User: How can a nanobody grip a mostly helical surface where nonpolar patches lie among charges of both signs? My target is a DUF488 domain-containing protein.

Target sequence: MRIKRVYEDPAKADGHRILVDRIWPRGLTKADAAVDEWLKDVGPSTELRRWFGHDPARFGEFARRYRAELDGSDAFARLRAVRDEHRVVTLVYSARDTEHNQAVVLRDLLG

Starting nanobody: QVQLQESGGGLVQAGGSLRLSCAASGNISSINAMGWYRQAPGKEREFVAAIMRYGNTSYADSVKGRFTISRDNAKNTVYLQMNSLKPEDTAVYYCASFITNYWGQGTQVTVSS

Predicted structure:
């Protein structure tokens, strides 16, 4: 499983492209984003996002709490099913910090 | 089930160093993110450092630049190198696995002035 910023150019090597942001990325049309599926409900809750505030020092605890939100969720079950249906899946995200975001956590969980 | 065992704690003078280890055993094929938390007497448990399966790291502001988390996947072990230790680093240090929300028993670190 791969992760990539949604603002980078789409590539054939991306395979099945899944957007994992809760809010549609600013400044992109559906055509430009070239996503195959938007799983907005897999994104972290509003409360968790606000608490995290993109603070790298909070990322470890964010990852732990986000995993707890995903456990038993229908959205995460859908993401697992899509992973199993495709040879290559790329999770796309809009966050500027490429090291500390929800896609990093999802890749860590799904492999 | 994953079992976590910490080691490497002890007494050290301020400015000194310690290396903590956390060995994971059991259903280790499901291990991904691991991390360290600490709890000083009378305080709440606080985050120290985490390392993801693919090597991404995160540090609390209070330890950034002094502590380094690393992992040896062949040994299923996570390390916390603690340099430039201060009395306020005194705490019981706990290893955690994020998949199982499982915690070790803790190892005491005491930094004397």
């Amino acid at each position: 499983m791969r992760i990539k910023r949604v603002y980078e150019d789409p590539a054939k090597a991306d395979g099945h492209r899944i957007l994992v942001d809760r809010i549609w990325p600013r400044g992109l049309t559906k055509a430009d984003a070239a996503v195959d599926e938007w799983l907005k409900d897999v994104g972290p809750s509003t409360e968790l996002r606000r608490w995290f505030g993109h603070d790298p020092a909070r990322f470890g605890e964010f990852a732990r709490r986000y995993r707890a939100e995903l456990d038993g969720s229908d959205a995460f079950a859908r993401l697992r099913a899509v992973r199993d249906e495709h040879r290559v899946v790329t999770l796309v995200y809009s966050a500027r910090d490429t090291e500390h975001n929800q896609a990093v956590v999802l890749r860590d969980l799904l492999g | 089930q994953v079992q976590l065992q910490e080691s490497g704690g002890g007494l050290v003078q301020a400015g000194g160093s310690l290396r903590l280890s956390c060995a994971a055993s059991g259903n280790i094929s499901s291990i991904n993110a691991m991390g360290w938390y600490r709890q000083a007497p009378g305080k709440e448990r606080e985050f120290v450092a985490a390392i993801m399966r693919y090597g991404n790291t995160s540090y609390a502001d209070s330890v950034k630049g002094r502590f380094t988390i690393s992992r040896d996947n062949a040994k299923n072990t996570v390390y916390l190198q603690m340099n430039s230790l201060k009395p306020e680093d005194t705490a019981v240090y706990y290893c955690a696995s994020f998949i199982t929300n499982y915690w070790g028993q803790g190892t005491q670190v005491t930094v004397s002035s």

Expert: It has to cover those patches while leaving the charged groups access to water or polar partners. The structures and binding effects here are all computed predictions, with no experimental measurements behind them. Numbering is sequential along each chain, not an antibody scheme.

User: Could p.Asn56Arg, in CDR2, boost the binder's affinity?

Expert: No, it is predicted to reduce binding greatly. Asn56 hydrogen-bonds to the backbone and side chain of target Glu99 and rests against target Val104. The mutant has no reliable docking position. Although arginine complements glutamate's charge, it may be too long to reproduce those bonds.

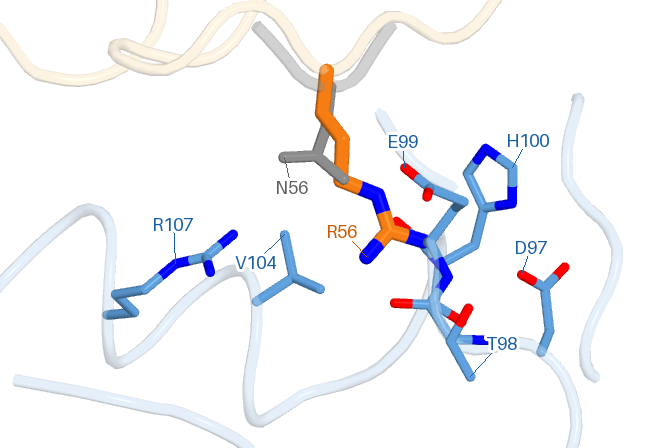
p.Asn56Arg is overlaid on the earlier pose, with the old side chain gray, the new one orange, and target residues including Glu99 and Val104 blue. Each close-up shows one of several predicted models, with close polar atoms joined by dashes; the discussion ignores those that don't recur across predictions.

User: What affinity change is expected for p.Met52Arg, also in CDR2?

Expert: A large predicted decrease. Met52 lies against target Phe59, Ala63 and Asp108, whereas the mutant cannot be placed with confidence. Burying a charge on that partly nonpolar surface probably costs more than the aspartate could repay.

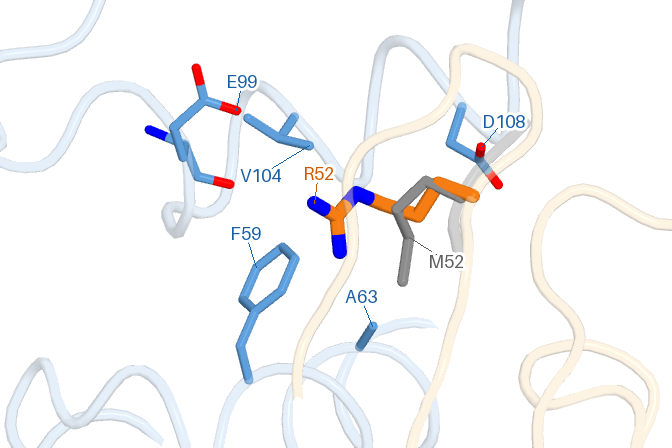
p.Met52Arg is overlaid on the earlier pose near target Phe59, Ala63 and Asp108.

User: Is the CDR3 mutant p.Phe98Gly going to bind worse?

Expert: Yes, far worse, by prediction. Phe98 covers target Gly60 and Arg64, and without its ring no convincing complex emerges. Glycine likely leaves a gap and loosens the loop.

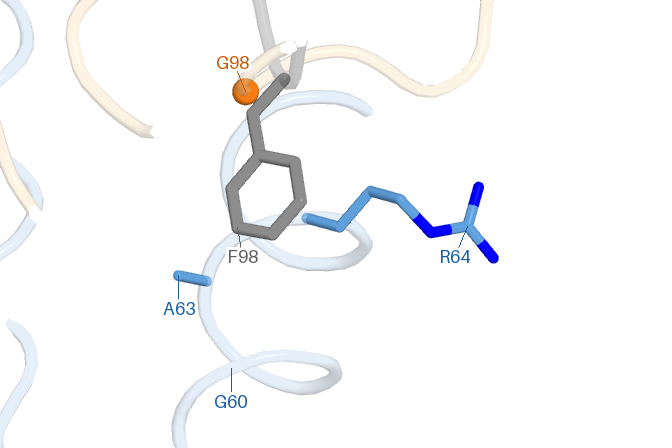
p.Phe98Gly is overlaid on the earlier pose near target Gly60, Ala63 and Arg64.

User: Could a larger ring, p.Phe98Trp, strengthen binding?

Expert: No, predicted binding falls sharply, and the bound arrangement becomes uncertain. Target Gly60 has no side chain, which allows a close approach to its helix, and tryptophan may be too bulky for that spacing.

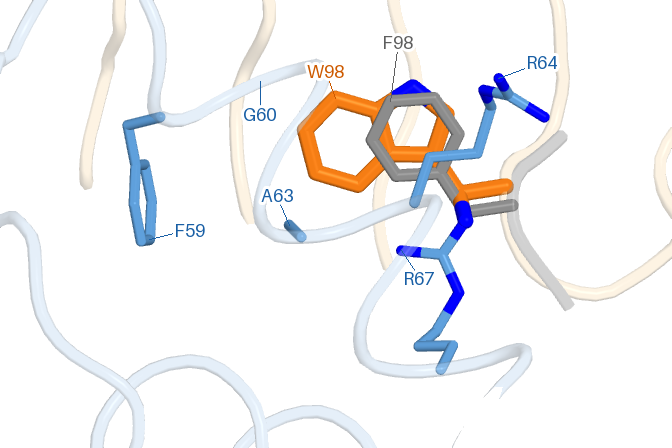
p.Phe98Trp is shown with target Gly60, Ala63 and Arg64.

User: What should p.Ser58Tyr, in CDR2, do to affinity?

Expert: A large decrease is expected. Ser58 hydrogen-bonds to the target backbone at Pro56 and Gly60 and touches target Phe59. The mutant lacks a dependable pose, plausibly because tyrosine carries its hydroxyl much too far out.

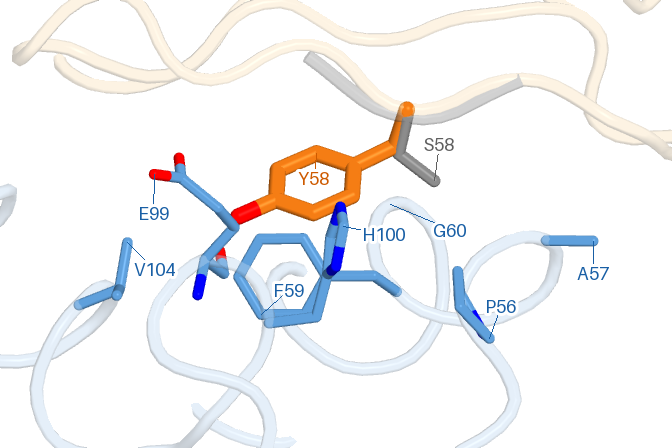
p.Ser58Tyr is overlaid on the earlier pose near target Pro56, Phe59 and Gly60.

User: Will p.Ser58Val bind worse than the starting design?

Expert: Yes, the prediction is far worse, with no settled binding mode. Valine is compact, but has no hydroxyl to replace serine's bonds to the target backbone.

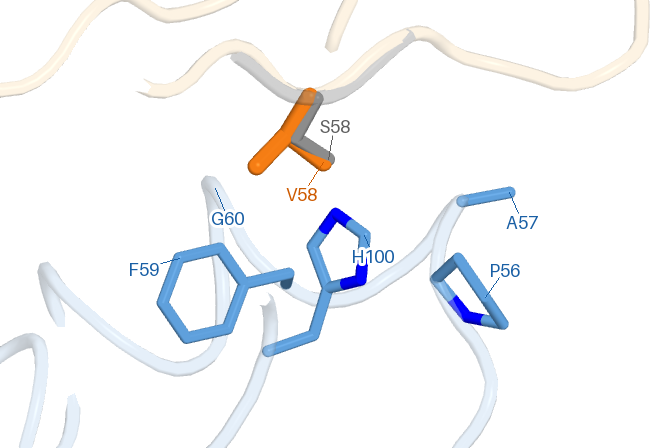
p.Ser58Val is overlaid on the earlier pose beside target Pro56, Phe59 and Gly60.

User: Could p.Ser58Thr, which keeps a hydroxyl, boost binding?

Expert: No, modelled binding again drops steeply, and placement is unreliable. Threonine adds only a methyl group to serine. Together with tyrosine and valine, it suggests that this spot needs a hydroxyl on a small, unbranched side chain.

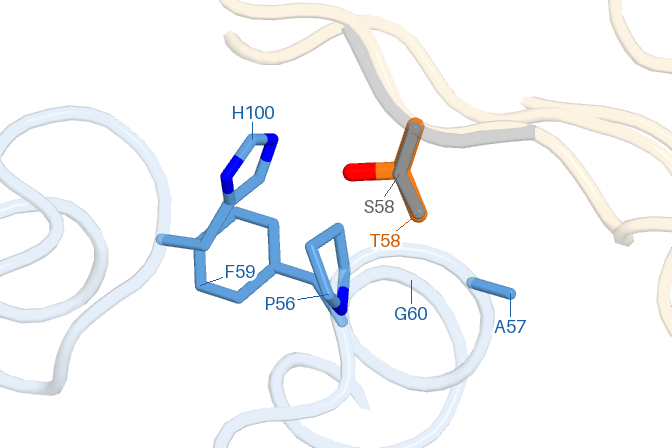
p.Ser58Thr is overlaid on the earlier pose with target Pro56, Phe59 and Gly60.

User: What is the expected affinity change for p.Met52Lys?

Expert: A large computed decrease. Lysine is flexible like methionine, yet gives no credible complex. As with arginine, the likely difficulty is a charge where methionine meets target Phe59 and Ala63.

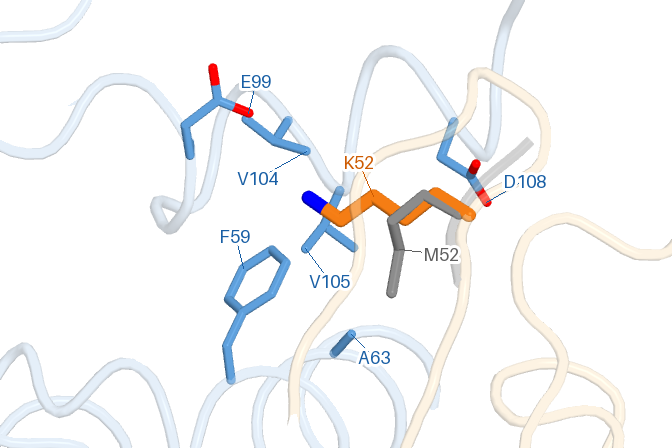
p.Met52Lys is overlaid on the earlier pose near target Phe59, Ala63 and Asp108.

User: Is p.Tyr54Arg, in CDR2, going to weaken binding?

Expert: Yes, it is predicted to weaken it severely. Tyr54 leans on target Arg107, and aromatic rings suit arginine's flat, charged end. The mutant's contacts are uncertain, but repulsion between the two arginines is a reasonable inference.

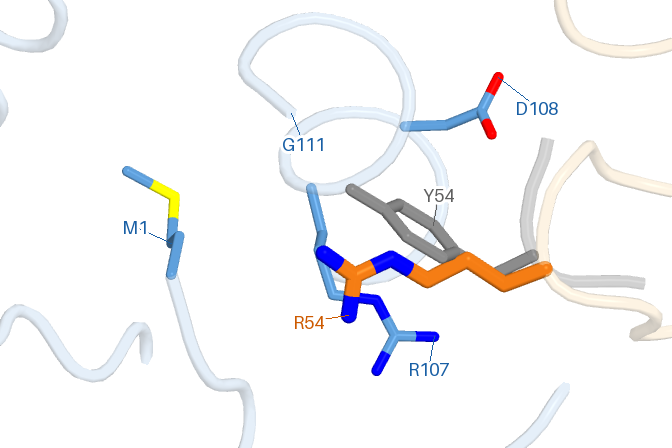
p.Tyr54Arg is shown with target Arg107, Asp108 and Gly111.

User: Could p.Ala33His, in CDR1, improve affinity?

Expert: No, expected affinity is much lower. Ala33 bonds to target Asp108 through its backbone, and the mutant has no trustworthy pose. Histidine retains that backbone group, but its ring may prevent a close approach.

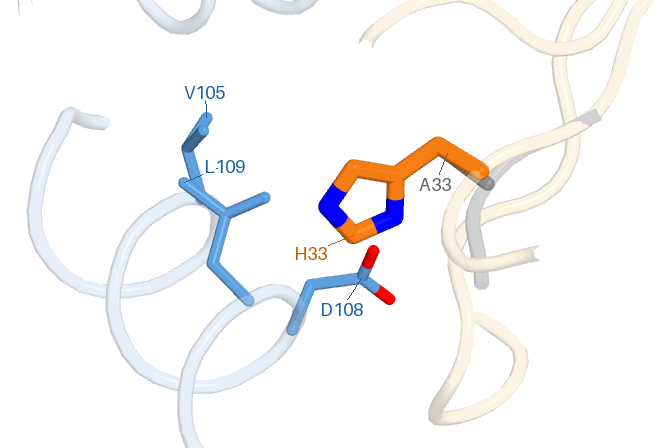
p.Ala33His is overlaid on the earlier pose near target Val105, Asp108 and Leu109.

User: What change is expected from p.Ile99Leu, in CDR3?

Expert: An increase in predicted affinity, making this the best design so far. Ile99 offers a backbone hydrogen bond to target Arg67. Leucine keeps it and also nestles against target Ala63, Arg67, Val105, Asp108 and Leu109. Moving the branch one carbon outward apparently lets the same nonpolar volume fit this helical surface better.

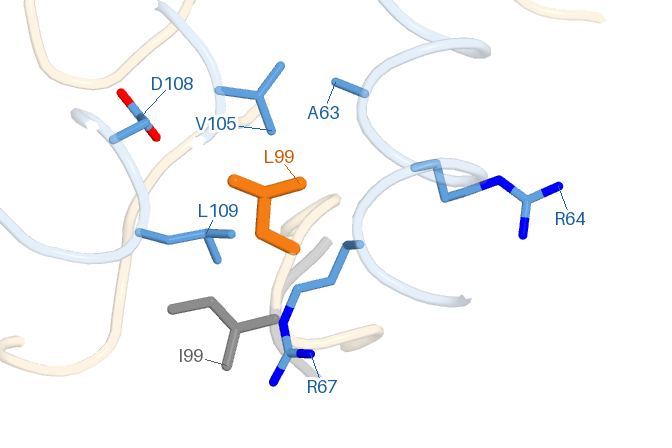
p.Ile99Leu is shown with target Ala63, Arg67, Val105 and Leu109.

User: With Leu99 carried forward, will p.Tyr59Gly in CDR2 bind worse?

Expert: Yes, computed binding is worse. Both tyrosine and glycine only graze target Pro56 and Ala57, so the contacts do not explain it. Glycine might make the backbone beside binder Ser58 too flexible.

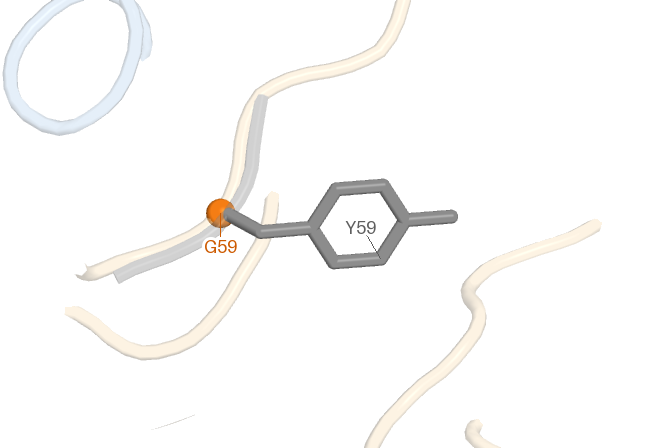
p.Tyr59Gly is shown with no target residue close enough to draw.

User: Could adding p.Ala33Glu to the Leu99 design boost binding?

Expert: No, a large loss is predicted, with no well-defined complex. The substitution brings a negative charge near target Asp108, the partner of alanine's backbone. Repulsion may contribute, though the histidine result suggests that size alone could be enough.

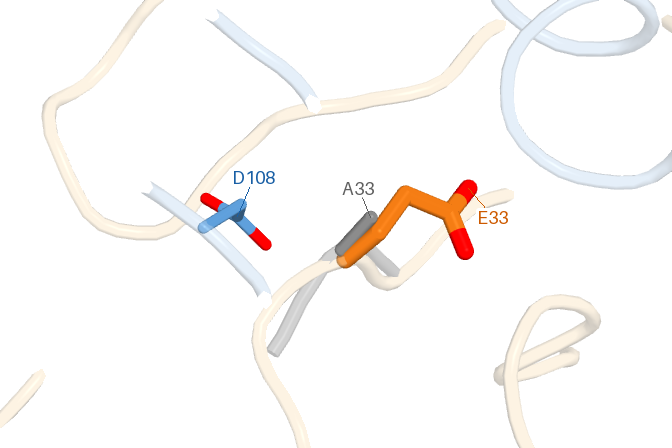
p.Ala33Glu is overlaid on the earlier pose beside target Asp108.

User: What affinity change is expected from p.Phe98Leu on the Leu99 design?

Expert: A large predicted increase, so the best design so far now carries both leucines. Residue 98 of the binder contacts target Gly60 before and after, while binder Arg53 gains packing against target Asp108. That modest difference does not fully explain the gain. Leucine may fill space that glycine leaves empty while letting the binder seat better than either aromatic ring does.

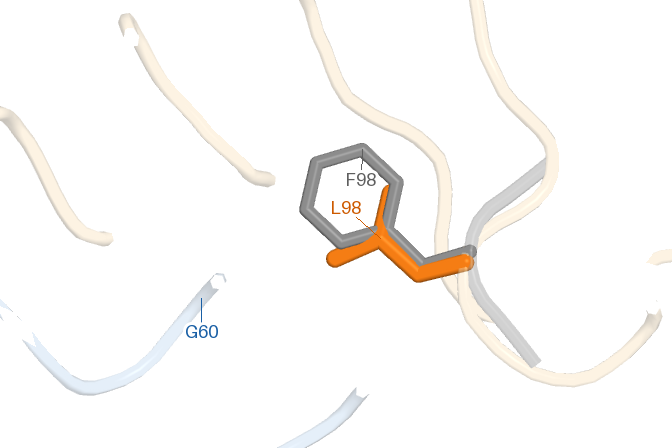
p.Phe98Leu is shown with target Gly60.

User: Is p.Leu99Trp going to bind worse than that double mutant?

Expert: Yes, it is modelled to bind worse. Like leucine, tryptophan touches target Ala63, Arg67, Val105 and Leu109. It adds packing and a hydrogen bond with target Asp108, but loses the backbone bond to target Arg67. Its bulk may displace the loop, outweighing the added contacts.

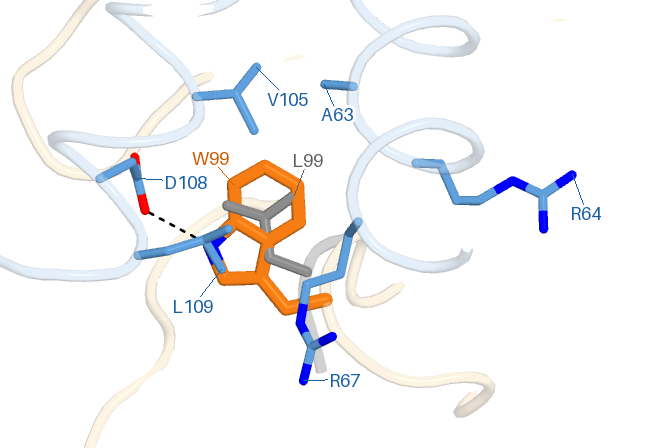
p.Leu99Trp is shown with target Arg67, Val105, Asp108 and Leu109.

User: Could p.Leu99Ser boost the double mutant's affinity?

Expert: No, it is expected to reduce it. Serine merely brushes target Arg67 and Leu109, giving up leucine's packing and backbone bond. Elsewhere, binder Asn32 gains a hydrogen bond to the backbone of target Asp108, and binder Met52 trades target Val104 for Ala63. These shifts apparently cannot make up for the loss, and Leu99 stays.

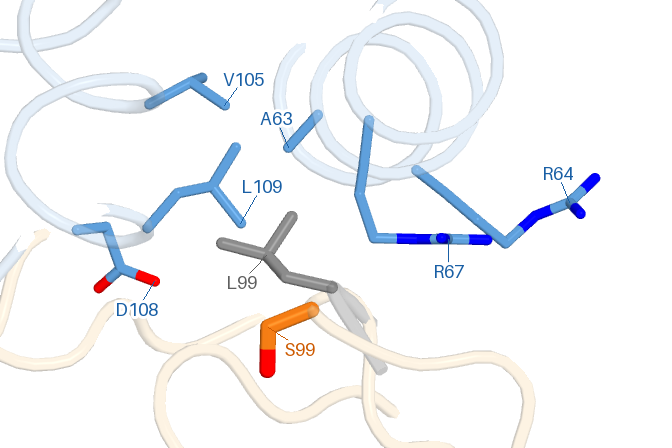
p.Leu99Ser is shown with target Ala63, Arg67, Val105 and Leu109.

User: Which design is best overall?

Expert: The one combining p.Phe98Leu and p.Ile99Leu. It is predicted to bind far better than the start, with a confidently modelled interface.

Final sequence: QVQLQESGGGLVQAGGSLRLSCAASGNISSINAMGWYRQAPGKEREFVAAIMRYGNTSYADSVKGRFTISRDNAKNTVYLQMNSLKPEDTAVYYCASLLTNYWGQGTQVTVSS

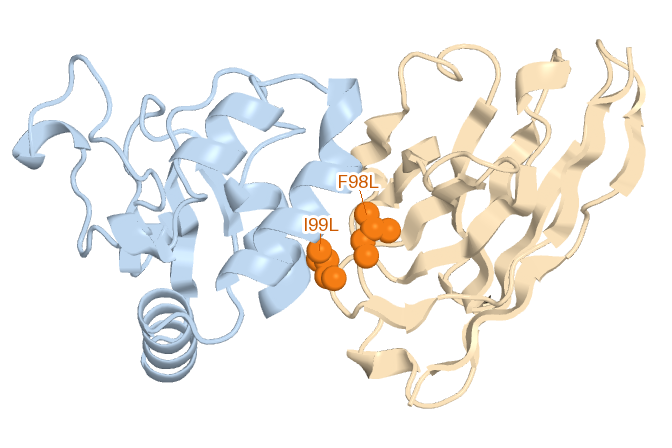
The whole final complex is shown with the target pale blue, the binder pale orange, and the side chains from p.Phe98Leu and p.Ile99Leu as orange spheres.

User: What does this target want from a binder?

Expert: The predictions favor medium-sized aliphatic side chains in CDR3: Leu98 over target Gly60, and Leu99 against target Ala63, Val105 and Leu109, with its backbone bonded to target Arg67.

In CDR2, they favor uncharged Met52 on the patch around target Phe59, aromatic Tyr54 against target Arg107, and short polar groups, with Asn56 bonding to target Glu99 and Ser58 to the target backbone. Binder Tyr37, Arg53 and Thr57 supply further hydrogen bonds and Phe47 adds packing, though no mutant tests them.

They disfavor positive charge at binder positions 52, 54 and 56, extra bulk at 33 and 58, glycine at 59, and either very small side chains or tryptophan at 98 and 99. On this surface, a close fit appears to matter more than placing an opposite charge nearby.